# Mutating a nanobody against a LiaF-like domain

The target is the cell wall-active antibiotics response LiaF-like C-terminal domain-containing protein of Sphaerimonospora thailandensis, possibly just one domain of it: MNGIPKKTGRFVWHPVGAVQIGDYAVSVGEGRLDLSDLALGPGARVRFNASVSVGQLTVIVPATARVEVHGYARLGEVKIGHRVEDGTGVRFDRVLEPEVTGTSDAPTIELHVRAGIGDVEVRPAA

The starting binder is a 124-residue nanobody, numbered sequentially along its chain: QVQLVESGGGLVQAGDSLRVSCAGSGFTFIIRELGWFRQAPGKEREFVASINFFGNTEYADSVRGRFTISRDNAESMMYLQMNSLKPEDTAVYYCAAGGFRLYPETSEEEYKYWGQGTQVTVSS

Here is the predicted structure of the unmutated complex.
Amino acid sequence: MNGIPKKTGRFVWHPVGAVQIGDYAVSVGEGRLDLSDLALGPGARVRFNASVSVGQLTVIVPATARVEVHGYARLGEVKIGHRVEDGTGVRFDRVLEPEVTGTSDAPTIELHVRAGIGDVEVRPAA
Amino acid sequence: QVQLVESGGGLVQAGDSLRVSCAGSGFTFIIRELGWFRQAPGKEREFVASINFFGNTEYADSVRGRFTISRDNAESMMYLQMNSLKPEDTAVYYCAAGGFRLYPETSEEEYKYWGQGTQVTVSS
């Protein structure tokens, strides 16, 4: 955490494989974390942490995965799917189920998203 | 319930000034990028002005120097002061609110909430 260069601006990340699973952060600005092409094997479980100190953060998740979203905003908005909470100290947790039902092998993404001041959105890919 | 309500439109003469207002409710006003758009009859809605959380502003070239956007976060109000009005400024004026933006944006797509509009008519 300490020693990471300050990230200001507009950032787009498109992880596709295991080496890119982990933490994504913007200090001031806008971040977009697009997980729609993330390669996950059956029954896999992975964790992403994404944050913005001041600004906007969008995370796009694959429709084929179960996504356990843990959202927080100190001052601002957390939108997960079609559900929205805003205010101060917003803590909003929600599970997005995969579109394909009847399979026990859907991968799981544990997703932690935070904003200091600003907005967080988590939405499924098309 | 999210609401944006414009007021202050009317009929004025070319060269006059007019101030339109927008009252916001049902959302966290202070963090939003706020904007004014306008639509003249038979034309597409166009960007007029925007102001973000930090107070940074952007203006369409056609209004720069004549219009001033401002916000009052304590009262959840946004204003557009329109000076030196021209007949070409005749339009329905819409207030809009978007997400948190570091740099002002002029695209309609960045705005989530919209008012119903107020008519401004500038006669010769």

The site lies mostly on strands, which present acidic Glu30, Glu77, Asp86, Asp119 and Glu121, basic Arg10 and Lys79, and nonpolar Leu75 and Ile117. Target loops add Gly29, Val54 and Gly55. All structures and binding changes here are computed, not measured.

## Round 1: Arg32Tyr

Problem: May I ask whether Arg32Tyr is bad news for binding?

Solution: Yes, predicted binding weakens. In CDR1, the binder's Arg32 forms salt bridges with the target's Glu77, Asp86 and Asp119. The tyrosine variant has no reliable pose, but losing a positive charge among these acids is a likely cause.

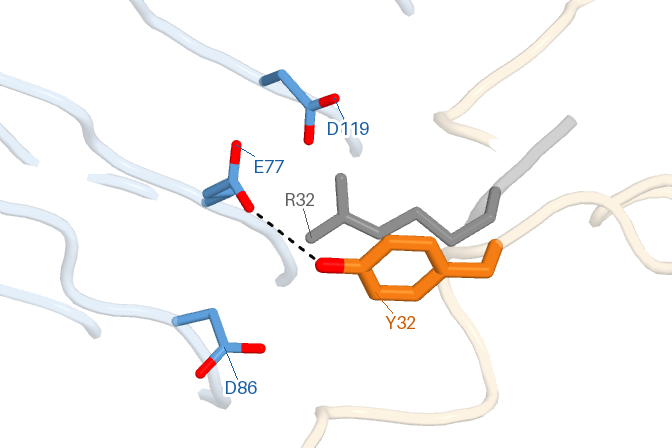
Arg32Tyr near target Glu77, Asp86 and Asp119, with the old side chain gray, the new one orange and target residues blue. Throughout, dashed lines are the polar contacts of just the one model drawn; some don't hold up in repeat predictions, and the text doesn't count them.

## Round 2: Ile31Tyr, Gly99Trp and Lys112Arg

Problem: How do Ile31Tyr, Gly99Trp and Lys112Arg together look for binding?

Solution: Promising: predicted binding improves, and this becomes the best design so far. In CDR1, Ile31 lies against the target's Leu75, Gly76 and Gly118. Tyr31 covers Gly76, Ile117, Gly118 and Asp119, and hydrogen-bonds to that aspartate. In CDR3, Gly99 only grazes Asp119, whereas Trp99 spreads over Gln56, Asp119 and Glu121. Arg112 keeps the lysine's salt bridge to Glu77 and also touches the similarly charged Lys79.

Elsewhere, the binder's Phe100 reaches the target's Gly29, Leu102 gains Gly9 and a backbone hydrogen bond to Glu30, and Phe53 leaves Ile117. Broader aromatic coverage may help, but this round cannot divide the credit.

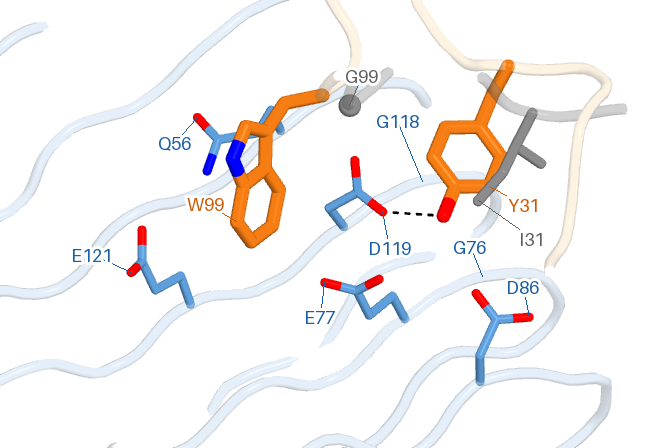
Ile31Tyr and Gly99Trp with target Gln56, Gly76, Glu77, Asp86, Gly118, Asp119 and Glu121.

## Round 3: Arg112Lys

Problem: If the best design so far acquires Arg112Lys, which way would binding move?

Solution: Downward, by prediction, so Arg112 stays. This reversal keeps the charge that pairs with the target's Glu77, yet gives no dependable pose. Arginine's broader, flatter tip may fit better between Glu77 and Lys79, which suggests it contributes to the gain in round 2.

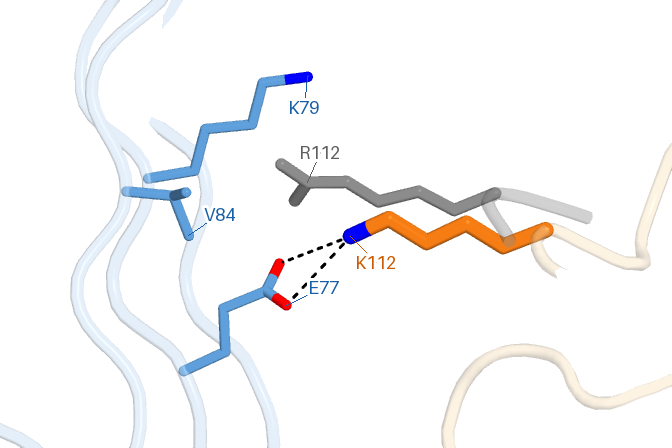
Arg112Lys with target Glu77, Lys79 and Val84.

## Round 4: Arg112Asp

Problem: How does Arg112Asp alter the way the binder recognises the target?

Solution: Predicted recognition worsens sharply, and the variant cannot be placed with confidence. Aspartate might seem a match for the target's Lys79, but it is short and replaces the salt bridge to Glu77 with probable repulsion. Both charge and shape appear to matter here.

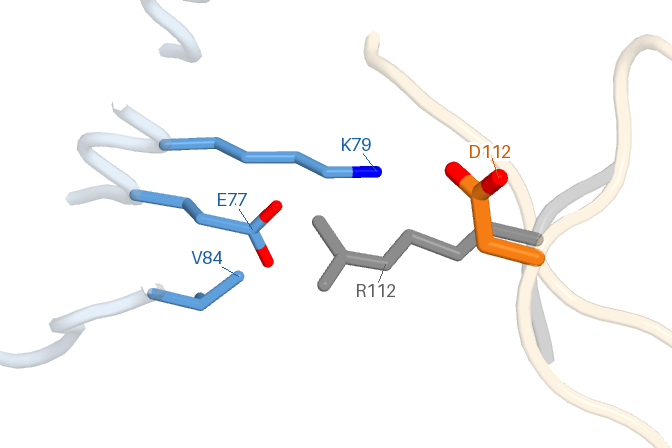
Arg112Asp with target Glu77, Lys79 and Val84.

## Round 5: Arg101Leu

Problem: Would you mind telling me whether Arg101Leu is bad news for binding?

Solution: Yes, the predicted loss is large. Arg101 in CDR3 only brushes the target's Glu30 and Gln56 at this stage, and the leucine variant has no settled pose. Such light contact hardly explains the drop, though Arg101's salt bridge to Glu30 in the starting design hints that charge matters.

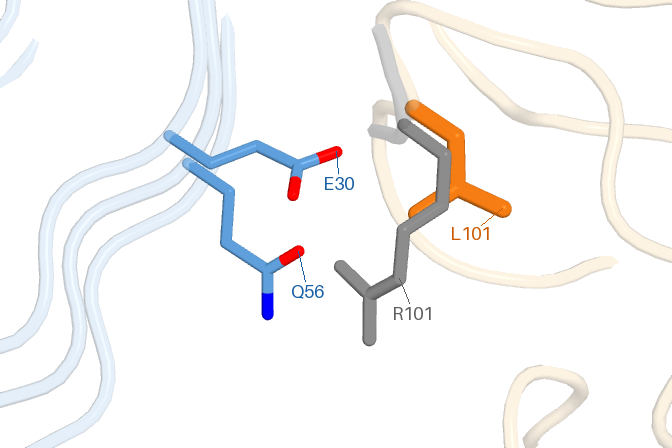
Arg101Leu with target Glu30 and Gln56.

## Round 6: Phe27Tyr

Problem: How does Phe27Tyr look for binding?

Solution: Poor; predicted binding deteriorates. Phe27 in CDR1 makes only glancing contact with the target's Asp86, and the variant's placement is uncertain. The contacts do not explain why an added hydroxyl hurts.

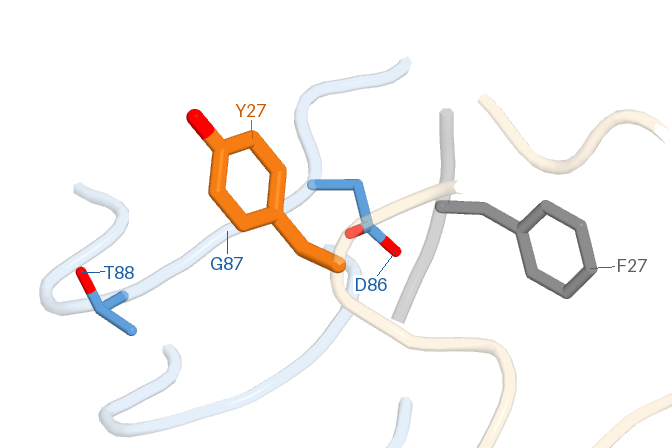
Phe27Tyr, laid onto the earlier design's pose, with target Asp86, Gly87 and Thr88.

## Round 7: Trp99Tyr, Phe100Tyr and Tyr103His

Problem: Supposing the binder takes on Trp99Tyr, Phe100Tyr and Tyr103His, where would binding go?

Solution: Steeply downward, the prediction says, with no trustworthy pose. Before these CDR3 mutations, Trp99 covers the target's Gln56, Asp119 and Glu121, Phe100 rests against Gly29, Val54 and Gly55, and Tyr103 has no lasting contact. A smaller ring at 99 or a hydroxyl at 100 could spoil the fit, but no single mutation can be blamed.

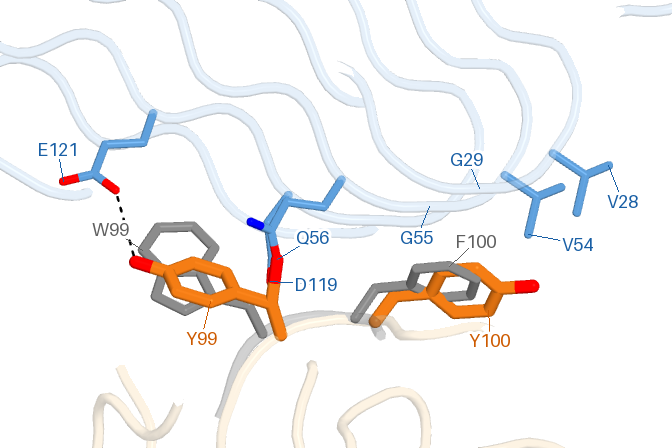
Phe100Tyr and Trp99Tyr with target Val28, Gly29, Val54, Gly55, Gln56, Asp119 and Glu121.

## Round 8: Arg101Asp

Problem: What does Arg101Asp do to recognition of the target?

Solution: Predicted recognition becomes much worse. Arginine's light contact with the target's Glu30 and Gln56 gives way to an unresolved pose. Aspartate and leucine both remove a long, positive side chain near Glu30, which may be their shared problem.

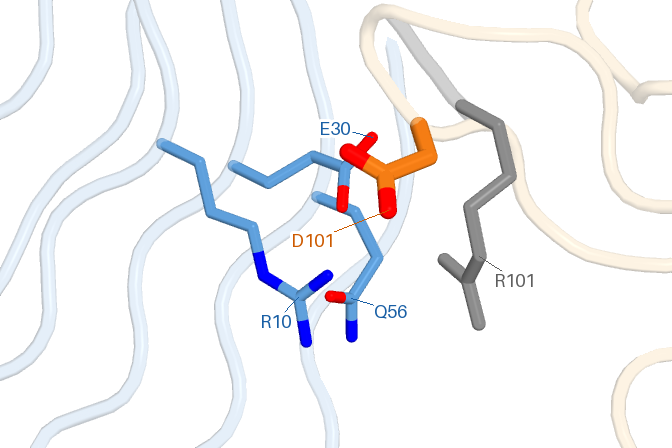
Arg101Asp, laid onto the earlier design's pose, with target Arg10, Glu30 and Gln56.

## Round 9: Leu102Tyr

Problem: Could I ask whether Leu102Tyr is bad news for binding?

Solution: Yes, binding is expected to weaken. Leu102 in CDR3 nestles against the target's Gly9 while its backbone hydrogen-bonds to Glu30. Tyrosine yields no convincing pose, perhaps because its longer, rigid side chain disturbs that close approach.

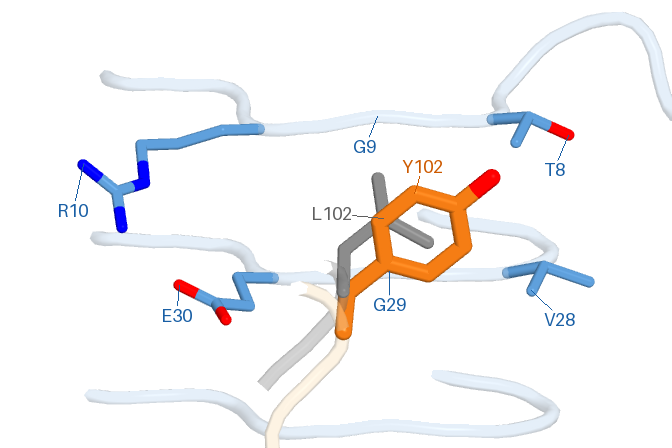
Leu102Tyr with target Thr8, Gly9, Arg10, Val28, Gly29 and Glu30.

## Round 10: Arg32Lys

Problem: What is the outlook for binding with Arg32Lys?

Solution: Very promising: predicted binding improves greatly, making this the best design so far. Lys32 keeps arginine's salt bridges to the target's Glu77 and Asp119 but drops Asp86. The binder's Thr28 gives up its hydrogen bonds to Asp86 and moves from Leu75 to Gly76. Meanwhile, the backbone of binder Gln1 bonds to Asp86, and Phe27 meets the target's Thr88.

Taken with round 1, this suggests that the position needs positive charge and that a slimmer tip lets CDR1 settle better.

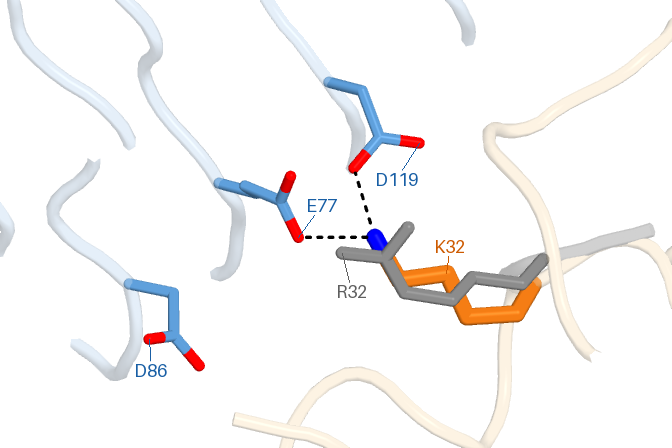
Arg32Lys with target Glu77, Asp86 and Asp119.

## Round 11: Phe27Lys

Problem: If the best design so far gains Phe27Lys, which direction would binding take?

Solution: Upward, by prediction, and the mutation is kept. Phe27 leans on the target's Thr88, while Lys27 only skims Leu75 and Thr88. In CDR3, Trp99 trades the target's Lys79 for Val120, and Phe100 gains Val54 and swaps packing against Gln56 for a backbone hydrogen bond to it. Lysine makes no salt bridge, so any benefit may come from these shifts or from general attraction to an acidic surface.

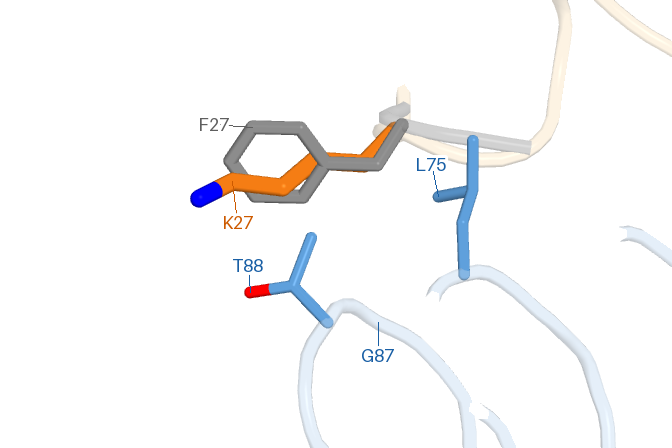
Phe27Lys with target Leu75, Gly87 and Thr88.

## Round 12: Phe53Tyr

Problem: How does Phe53Tyr affect recognition of the target?

Solution: Predicted recognition is about the same, so Phe53 stays. Either ring at this CDR2 position sits against the target's Val54, and the hydroxyl seems to find no partner.

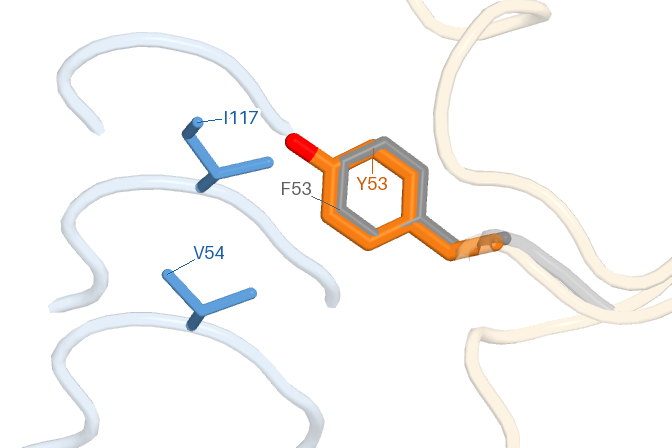
Phe53Tyr with target Val54 and Ile117.

## Round 13: Glu33Leu

Problem: If I may ask, is Glu33Leu bad news for binding?

Solution: No, it is good news: predicted binding improves, and Leu33 joins the best design so far. Neither side chain at this CDR1 position steadily touches the target, though the round 11 shifts of binder Trp99 and Phe100 reverse. The effect looks indirect, perhaps from removing a negative charge near an acidic site or from better support for the loops.

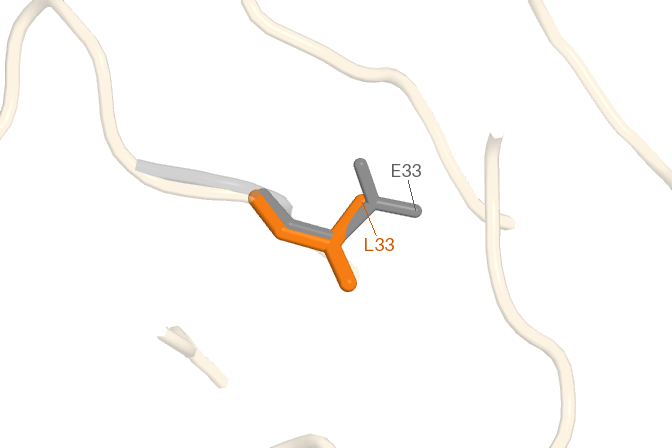
Glu33Leu, with no target residue close enough to be drawn.

## Round 14: Trp99Ser

Problem: How do the prospects for binding look with Trp99Ser?

Solution: Poor; computed binding declines. Trp99 now spans the target's Gln56, Lys79, Asp119 and Glu121 and hydrogen-bonds to Glu77. Serine retains only Asp119, apparently being too small to reach the rest.

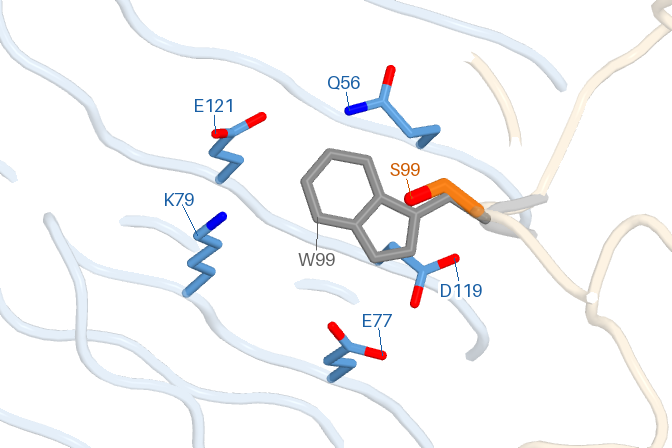
Trp99Ser with target Gln56, Glu77, Lys79, Asp119 and Glu121.

## Round 15: Ile30Val

Problem: Were the binder to acquire Ile30Val, which way would binding move?

Solution: Probably nowhere; the prediction stays about flat, and Ile30 remains. In CDR1, isoleucine presses against the target's Leu75, which the shorter valine scarcely reaches. That contact seems to contribute little.

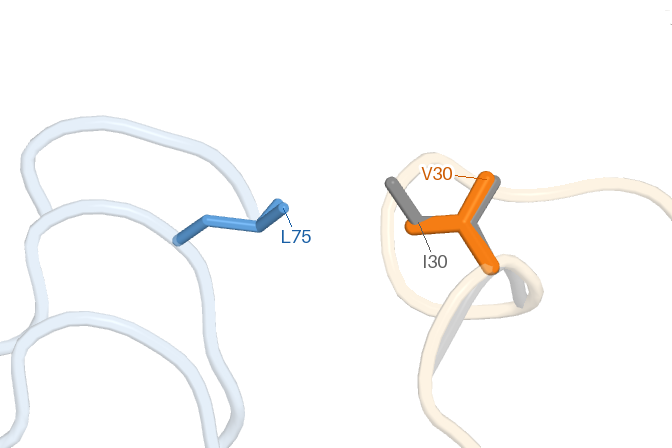
Ile30Val with target Leu75.

## Round 16: Trp99Gly

Problem: How does Trp99Gly change the binder's recognition of the target?

Solution: Predicted recognition worsens greatly, so Trp99 stays. Tryptophan's broad contact and its hydrogen bond to the target's Glu77 vanish, leaving a faint touch on Asp119. Glycine may also loosen CDR3. This reversal supports a role for Trp99 in the round 2 gain.

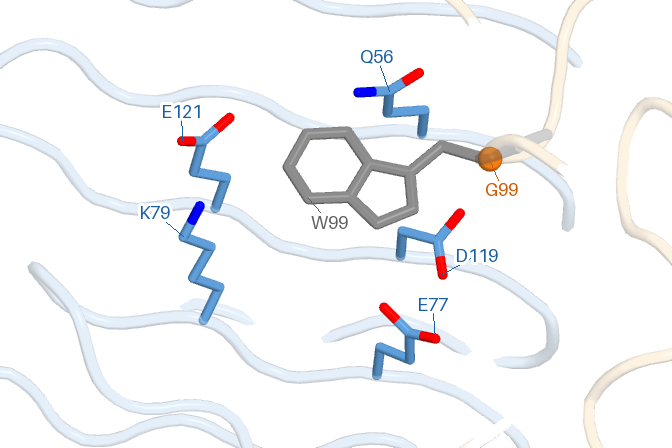
Trp99Gly with target Gln56, Glu77, Lys79, Asp119 and Glu121.

## The final design

The best design overall carries Phe27Lys, Ile31Tyr, Arg32Lys, Glu33Leu, Gly99Trp and Lys112Arg. It is predicted to bind far better than the start, with a confidently modelled interface.

Its sequence is: QVQLVESGGGLVQAGDSLRVSCAGSGKTFIYKLLGWFRQAPGKEREFVASINFFGNTEYADSVRGRFTISRDNAESMMYLQMNSLKPEDTAVYYCAAGWFRLYPETSEEEYRYWGQGTQVTVSS

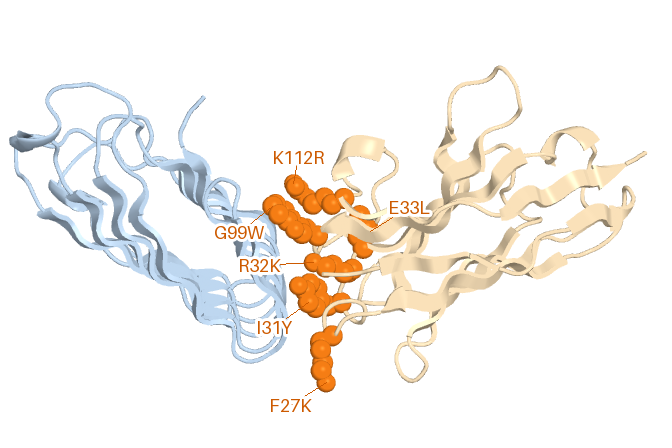
The final complex, with the target pale blue, the binder pale orange and side chains that differ from the start as orange spheres.

## What this target wants

The predictions favor positive charge and broad aromatic contact around the target's Glu77 and Asp119. At binder position 32, lysine pairs with those acids and is preferred to arginine. At 99, tryptophan covers neighbouring side chains and hydrogen-bonds to Glu77. Tyr31 adds packing and hydrogen bonds, though it is never tested alone.

In CDR3, the predictions also favor Arg101, which bridges to the target's Glu30 in the final model, and Leu102 against Gly9 and Gly29. Phe100 lies over Gly29, Gly55 and Gln56, but is likewise not tested alone. Arginine is preferred at 112, although its Glu77 salt bridge is absent from the final model. Lys27 and Leu33 seem to help indirectly, while positions 30 and 53 tolerate the conservative mutations tried.

The predictions argue against removing positive charge at 32, 101 or 112, shrinking Trp99, or placing tyrosine at 27 or 102.